Designing a minibinder for a prolyl 4-hydroxylase domain

A phenylalanine stands out from an exposed beta strand of the target, with a leucine and a glutamate close by. The target is a Pseudomonadota protein annotated as containing a prolyl 4-hydroxylase alpha subunit Fe(2+) 2OG dioxygenase domain.

Target sequence: MIWLEKHNIDSEDTIKTISFINKYFETNKCCAEHPNCEHPKSQTDNMLFNNDEVRAYKDSFYKALRSFLKKDYQLIYEKAWSYFATELNNFTWHDHVNIRSNIEKVEEYSGIIYLNHSDRGTLFEDDNFFWSIKPKVNHWYIWPSHLQHTPQVGTTENMRYIIATAVGVKVALK

Starting binder, 71 residues: MKTVIIKIKKLDDEFLRYRITPDDNPDDKRDRAQAFAFDIDMDESYEEIAEKVEKQFKEFDPDANVDVKLL

Predicted starting complex, target first:
């Protein structure tokens, strides 16, 4: 099941966050998979929420996560990144499972938020069912990290600004 | 001509849940799932959505006899 929550984010905070993301891609010219590659990176590193410029989105994510879990929790790990989706770089089916062993009882959740208008969203597969989203600006979508998903292929020519997350938590029994 | 049943349900204004049968070939399911979800307007009625789903799936597989049903 996919959780949905709207957030009121000030336009100044959205502009600040987009500006930071643009600057990140201007200064990082090498793709993560090929260290000698000269074409632009399509994705930031996983430490996006360490940057004060994106604080409004970090705060809104954890507000959404608390609403979804409805319980106290301990944060075990956090990944947050931004990417832009082109025809070339976001069309594989994947999940965000990071813990493959029973070392700890950690629940894993993923999220996405669209910072500007997008006519393409995300397609999820759960057993024999599919879920298709038409995204709304500044809505967090949160799901269990094992859920297979892929970006929908878009024909839009506009840059899409997206923040994605993957977190591990230990949920309190009460 | 093979019958393809597409069961759909609109959840809130933002989600379309669906299943396409027969679905016994896992390699085929994901390609078929991408066949129609991209142009559907969630503000439309189920009848309008069903017509678009049938049309888009027939563009993907012209030999299919498509039957769109509610989940």
């Amino acid at each position: 099941m996919i959780w949905l929550e709207k957030h009121n984010i000030d336009s100044e905070d959205t502009i600040k966050t987009i500006s930071f993301i643009n600057k990140y891609f201007e200064t990082n010219k090498c793709c993560a998979e090929h260290p000698n590659c000269e074409h632009p990176k399509s994705q930031t590193d996983n430490m996006l929420f360490n940057n004060d410029e994106v604080r409004a989105y970090k705060d809104s994510f954890y507000k959404a996560l608390r609403s979804f879990l409805k319980k106290d929790y301990q944060l075990i790990y956090e990944k947050a990144w931004s990417y832009f989706a082109t025809e070339l770089n976001n069309f594989t089916w994947h999940d965000h499972v990071n813990i493959r062993s029973n070392i700890e009882k950690v629940e894993e959740y993923s999220g996405i938020i669209y910072l500007n208008h997008s006519d393409r969203g995300t397609l999820f597969e759960d057993d024999n069912f599919f879920w298709s989203i038409k995204p709304k600006v500044n809505h967090w979508y949160i799901w269990p990290s094992h859920l297979q998903h892929t970006p929908q292929v878009g024909t839009t020519e506009n840059m899409r600004y997206i923040i994605a997350t993957a977190v591990g938590v230990k949920v309190a029994l009460k | 001509m093979k019958t393809v049943i597409i069961k759909i349900k609109k959840l809130d204004d933002e989600f379309l849940r669906y299943r396409i049968t027969p679905d016994d070939n896992p390699d085929d399911k994901r390609d078929r799932a991408q066949a129609f979800a991209f142009d559907i307007d969630m503000d439309e009625s189920y009848e309008e959505i069903a017509e678009k789903v049938e049309k888009q799936f027939k563009e993907f597989d012209p030999d299919a006899n498509v039957d769109v049903k509610l989940l």

That phenylalanine is the target's F130. The binder's second strand pairs with the target backbone at F130 and S132, while its first helix lies across the target's L123, E125 and F130. Every structure here, and every gain, loss or tie, is a computed estimate rather than a measurement. Each design makes replacements in the parent, the best binder so far, and is compared with it.

Problem 1. Binder A37, in the helix, grazes the target's S132 and Q152, while loop residue D39 has no lasting contact. What do A37P and D39H do together?

Solution. The pair is predicted to be strongly deleterious, and the parent stays. No reliable complex emerges. Proline lacks a backbone NH and may disrupt the helix, but its effect cannot be separated from that of D39H.

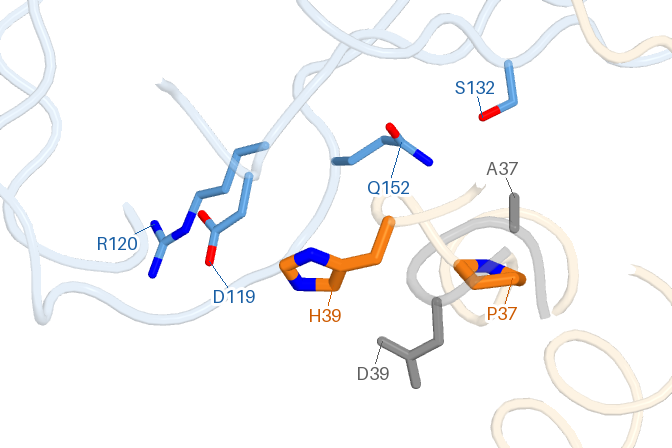
The A37P replacement, made with D39H, near target D119, R120, S132 and Q152, with old side chains gray, new ones orange and target residues blue. The close-ups each come from a single predicted structure, whose polar contacts are dashed; the text follows the consensus of the predictions, so the two can differ.

Problem 2. Binder Y18, on the second strand, rests against the target's L123 and F130 and shares a backbone hydrogen bond with F130. How does Y18F fare?

Solution. It ranks better and becomes the parent. F18 keeps those contacts, and binder R30 now also touches F130. Removing the hydroxyl probably suits these nonpolar neighbors, which offer it no side-chain hydrogen bond.

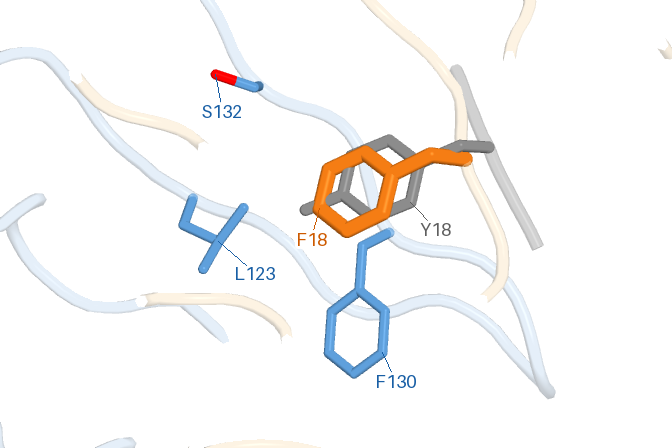
Y18F beside target L123, F130 and S132.

Problem 3. Next along the strand, binder R17 lies against the target's F129 and W131. What follows from R17I?

Solution. The replacement is predicted to strengthen binding and is carried forward. I17 touches the same rings, although binder Q34 loses hydrogen bonds to the target backbone at P151 and V153. Isoleucine is hydrophobic and favors strands, which may explain a gain that the contacts alone do not.

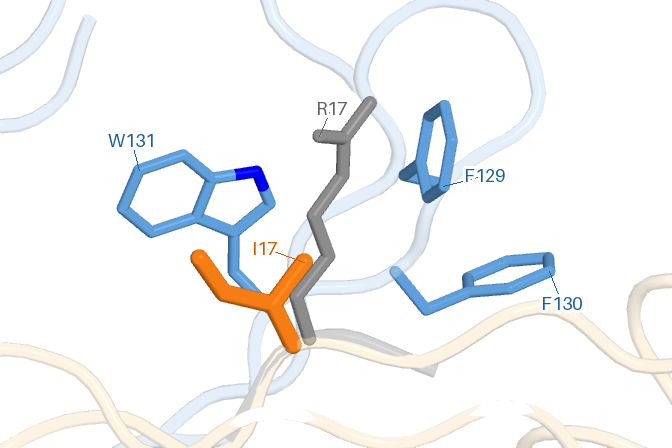
R17I with target F129, F130 and W131.

Problem 4. Binder K29, in the helix, forms a salt bridge with the target's E125 and leans on F130. What is the effect of K29E?

Solution. This design is less likely to bind, by the model, and is set aside. E29 still touches F130, but the salt bridge is gone, as is binder R30's hydrogen bond to target Q148. Trading an attraction to E125 for a like charge is a plausible cause.

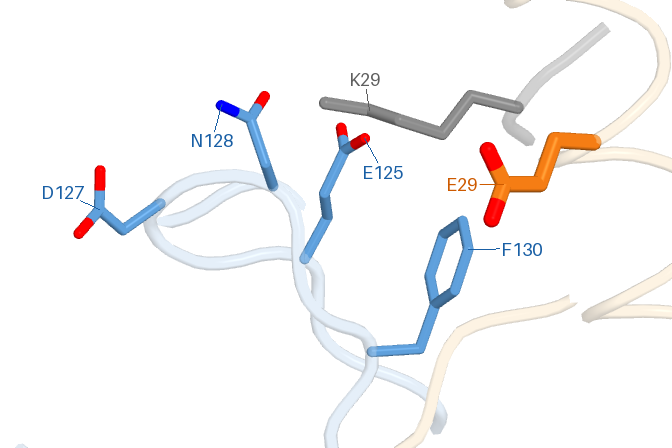
K29E near target E125, D127, N128 and F130.

Problem 5. One helical turn later, binder A33 sits against the target's F130. How does A33D compare?

Solution. It is predicted to destabilize the complex greatly, so alanine stays. D33 leaves F130 and only brushes target F91, while binder R32 takes over R30's contacts with target W93 and E125. The helix appears to shift, perhaps because a larger, charged group fits poorly against the ring.

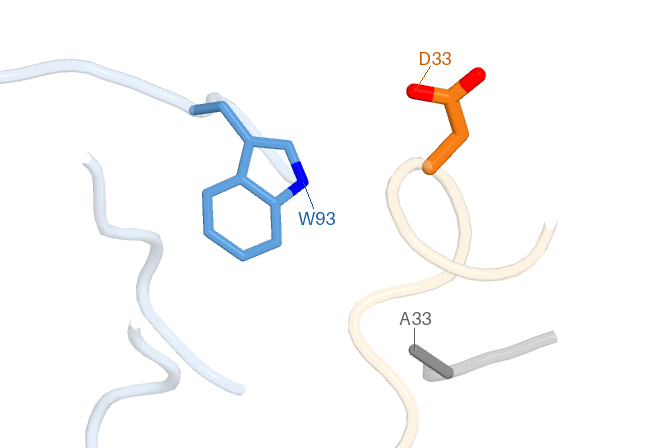
A33D near target W93, with the old binder overlaid on the new pose.

Problem 6. Binder K29 still pairs with the target's E125 and touches F130. What happens with K29Y?

Solution. The design ranks far worse and is dropped. Y29 makes no salt bridge and scarcely reaches F130. Glutamate at least kept the ring contact, so both charge and a slender, flexible shape probably matter here.

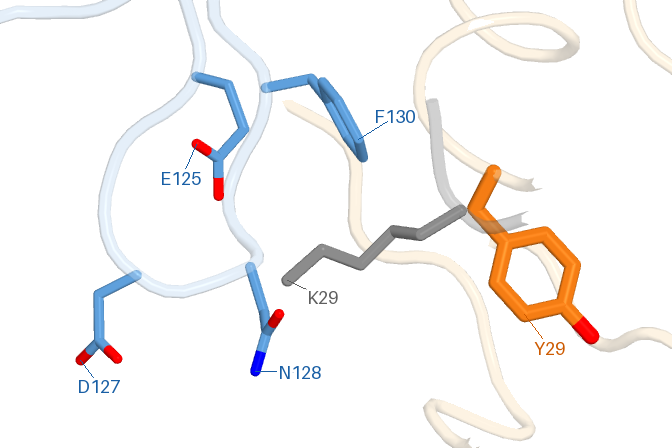
K29Y near target E125, D127, N128 and F130.

Problem 7. Binder E14, on the second strand, touches the target's L4, forms a salt bridge with K136, and hydrogen bonds to Y141 and the K134 backbone. Binder F36, in the helix, has no persistent target contact. What do E14H and F36V do?

Solution. Together they are predicted to be beneficial, giving a new parent. H14 gives up the salt bridge but keeps both hydrogen bonds and nestles among target L4, K136, H139 and Y141. V36 stays clear of the target, and binder I17 loses touch with F129. Histidine's polar ring may suit this partly aromatic patch, but neither replacement can take sole credit.

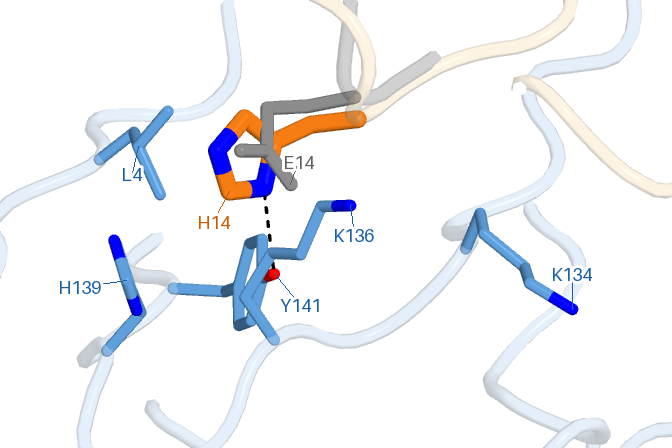
E14H among target L4, K134, K136, H139 and Y141.

Problem 8. In this parent, binder Q34 reaches from the helix to the target's L123 and V153 and hydrogen bonds to the backbone of P151 and V153. Binder F38, in the following loop, covers target V153, G154 and T155. What comes of Q34E with F38A?

Solution. Binding is predicted to weaken sharply, and neither is kept. The binder shifts: E34 only skims L123, A38 has no lasting contact, and H14 parts from target Y141. Losing either the amide or the ring could loosen the hold on this target loop.

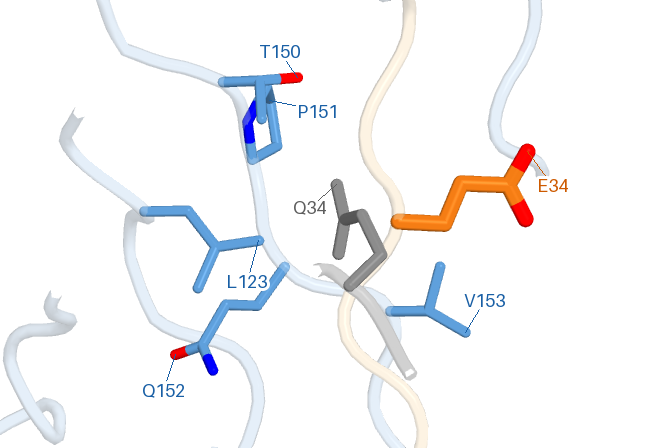
Q34E with target L123, T150, P151, Q152 and V153.

Problem 9. Binder H14 hydrogen bonds to the target's Y141, and binder Q34 to the P151 and V153 backbone. How does H14F with Q34E fare?

Solution. It ranks far below the parent, which is retained. The model finds no convincing placement. Phenylalanine cannot make histidine's side-chain hydrogen bond, but with Q34E present its own effect is unknown.

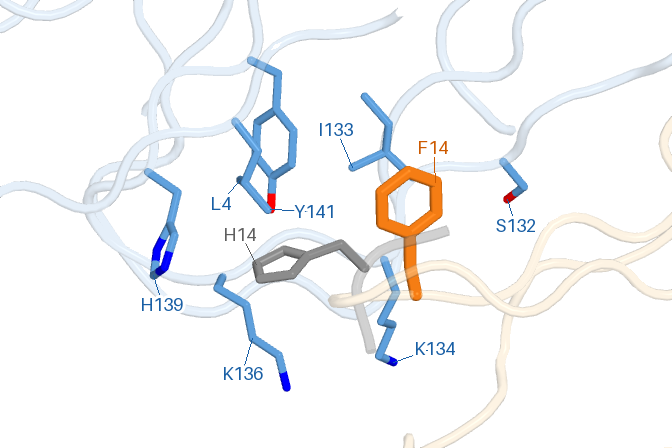
H14F overlaid on the parent's pose, with target L4, S132, I133, K134, K136, H139 and Y141.

Problem 10. Binder Q34 spans the target's L123 and the loop at P151 and V153. What does Q34E do alone?

Solution. It is predicted to be severely deleterious and is rejected, with no dependable pose. Glutamine's amide can donate hydrogen bonds to backbone carbonyls, whereas charged glutamate cannot, and this is the likely reason. Q34E could account for both preceding losses, leaving F38A and H14F unjudged.

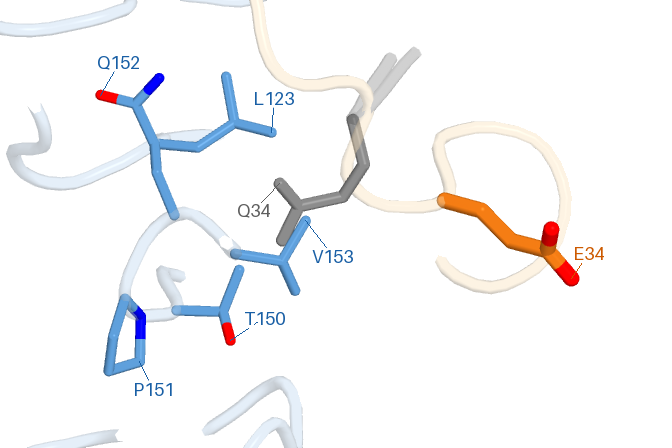
Q34E overlaid on the parent's pose, with target L123, T150, P151, Q152 and V153.

Problem 11. Binder R30, in the helix, lies along the target's W93 and forms a salt bridge with E125. What is the result of R30E?

Solution. The design is much less likely to bind, by the model, so arginine remains. No trustworthy arrangement is found. A carboxylate here would probably repel E125.

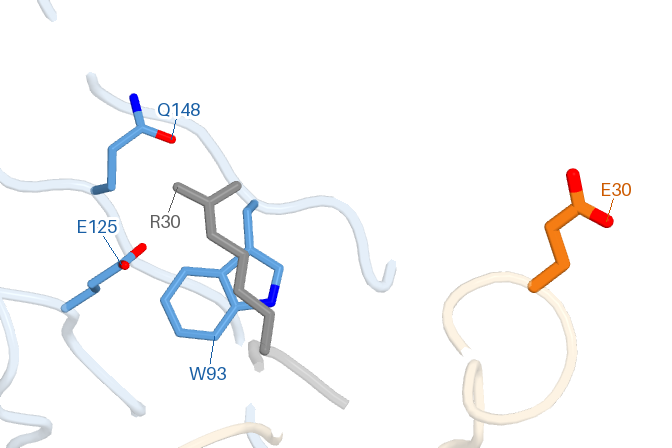
R30E overlaid on the parent's pose, with target W93, E125 and Q148.

Problem 12. Starting again from binder R30, with its contacts to target W93 and E125, what does R30S do?

Solution. It ranks worse and is not adopted, though the loss is smaller than with glutamate. S30 still touches W93 and hydrogen bonds to E125. The series suggests that E125 favors a positive partner, then a neutral donor, and an acid least.

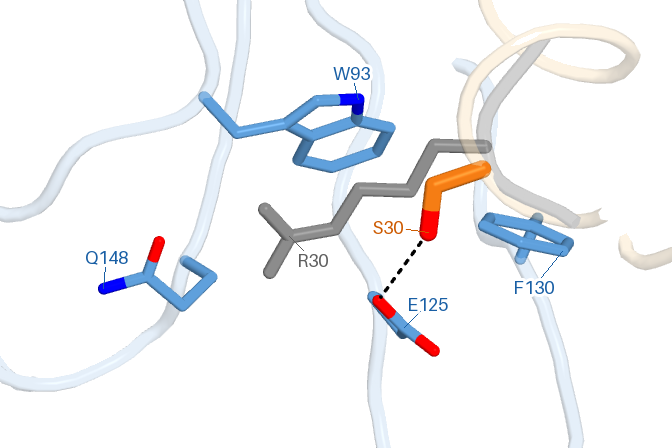
R30S with target W93, E125, F130 and Q148.

Problem 13. Binder K29 contacts the target's E125 and F130 from the helix. How does K29P compare?

Solution. A large destabilization of the complex is predicted, and lysine stays. The binder cannot be placed with any certainty. Like the other replacements here, proline removes the positive charge, and it may also distort the helix.

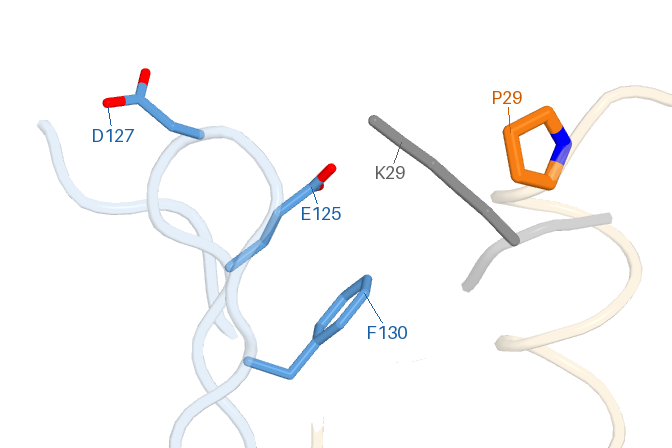
K29P overlaid on the parent's pose, with target E125, D127 and F130.

Problem 14. The backbone of binder A37 now hydrogen bonds to the target's Q152, and the binder's last residue, L71, touches target F129. What do A37V and L71G do?

Solution. The pair ranks much worse and is discarded. No credible complex forms in the model. Branched valine may crowd the helix end, and glycine removes a hydrophobic side chain, so either could be responsible.

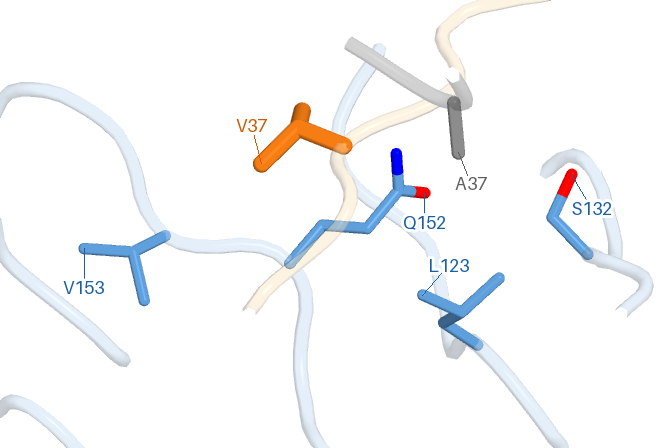
A37V near target L123, S132, Q152 and V153.

Problem 15. Binder F18 lies against the target's L123 and F130. What follows from F18H?

Solution. It is predicted to weaken binding greatly, and the parent stands. The pose becomes uncertain. With phenylalanine ahead of both tyrosine and histidine, this spot seems to favor a wholly nonpolar ring.

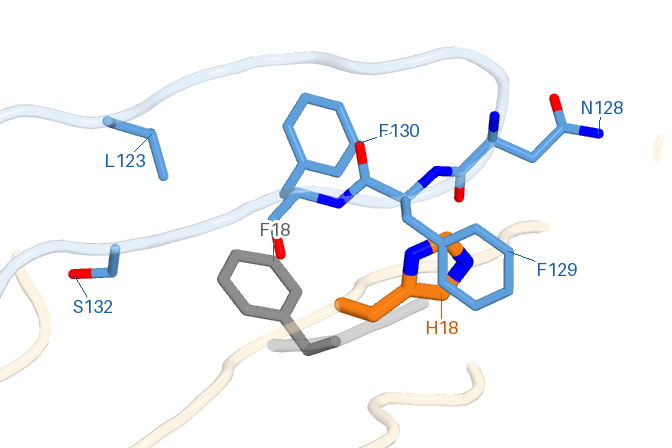
F18H overlaid on the parent's pose, with target L123, N128, F129, F130 and S132.

Problem 16. Binder A33 presents its methyl group to the target's F130. What happens with A33F?

Solution. The model makes this design far less likely to bind, and it is left behind. No well-defined pose results. Since both an acid and a hydrophobic ring fare badly, there is probably room only for a small side chain.

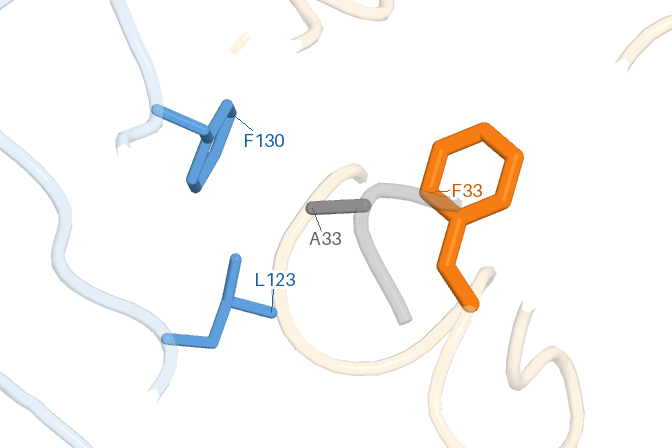
A33F overlaid on the parent's pose, with target L123 and F130.

Problem 17. Binder R19, on the second strand, touches the target's N128 and F129. What is the effect of R19E?

Solution. It is predicted to be neutral, and the parent is unchanged. E19 keeps the F129 contact and loses N128, while binder I17 regains F129. Arginine has no salt bridge to the target here, which may be why reversing its charge matters little.

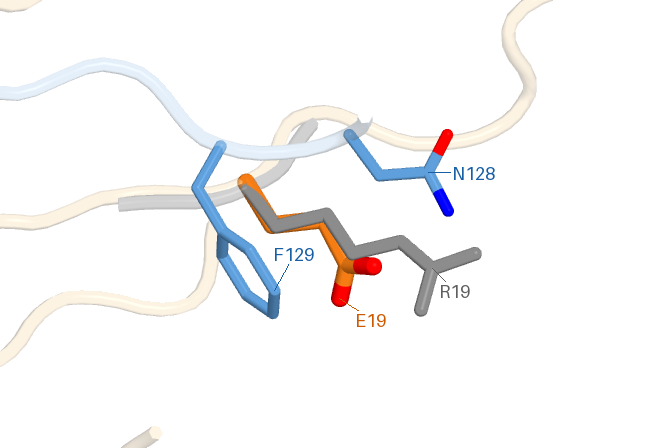
R19E beside target N128 and F129.

Problem 18. Binder R19 meets the target's N128 and F129, and binder F38 covers target V153, G154 and T155. How does R19L with F38Y fare?

Solution. The combination is predicted to be highly deleterious and is not kept. It yields no reliable pose. The tolerance of R19E casts some suspicion on tyrosine's added hydroxyl, but leucine differs from glutamate, and neither replacement is tested alone.

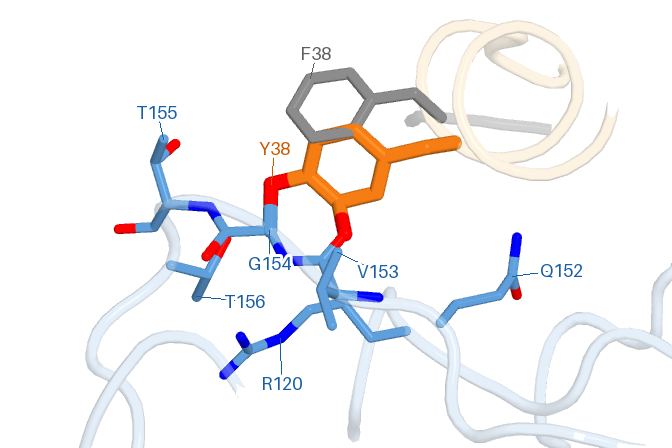
F38Y near target R120, Q152, V153, G154, T155 and T156.

The best design overall is design 7, which carries Y18F, R17I, E14H and F36V. It ranks far better than the starting binder, and its interface is predicted with confidence.

Final binder: MKTVIIKIKKLDDHFLIFRITPDDNPDDKRDRAQAVAFDIDMDESYEEIAEKVEKQFKEFDPDANVDVKLL

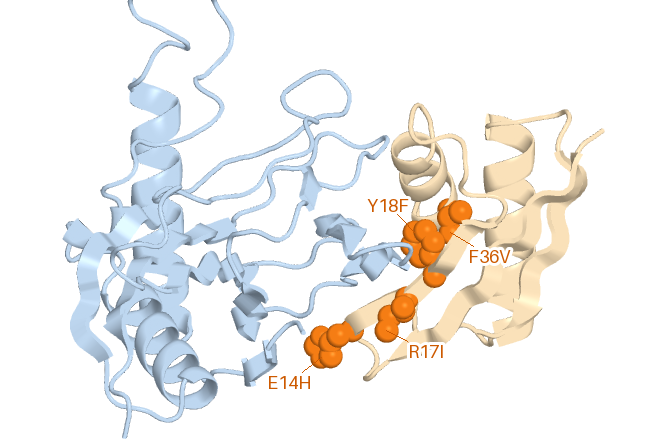
The final complex, with the target pale blue, the binder pale orange and side chains that differ from the start as orange spheres.

For this target, the predictions favor a binder strand paired with the target backbone at F130, S132 and K134. On that strand they favor phenylalanine at binder position 18, against target L123 and F130, and isoleucine at 17, beside W131. Histidine at 14 fits near target H139 and Y141, although its benefit is seen only together with F36V. Position 19 accepts either charge. Binder L11, F15, F38 and L71 supply further hydrophobic contacts whose individual worth is untested.

On the helix, the predictions favor positive side chains at 29 and 30 for the target's E125, a small alanine at 33 against F130, and glutamine at 34 for the backbone of P151 and V153. They argue against acids at any of these four positions, bulky rings at 29 or 33, proline in the helix, and a polar ring at 18.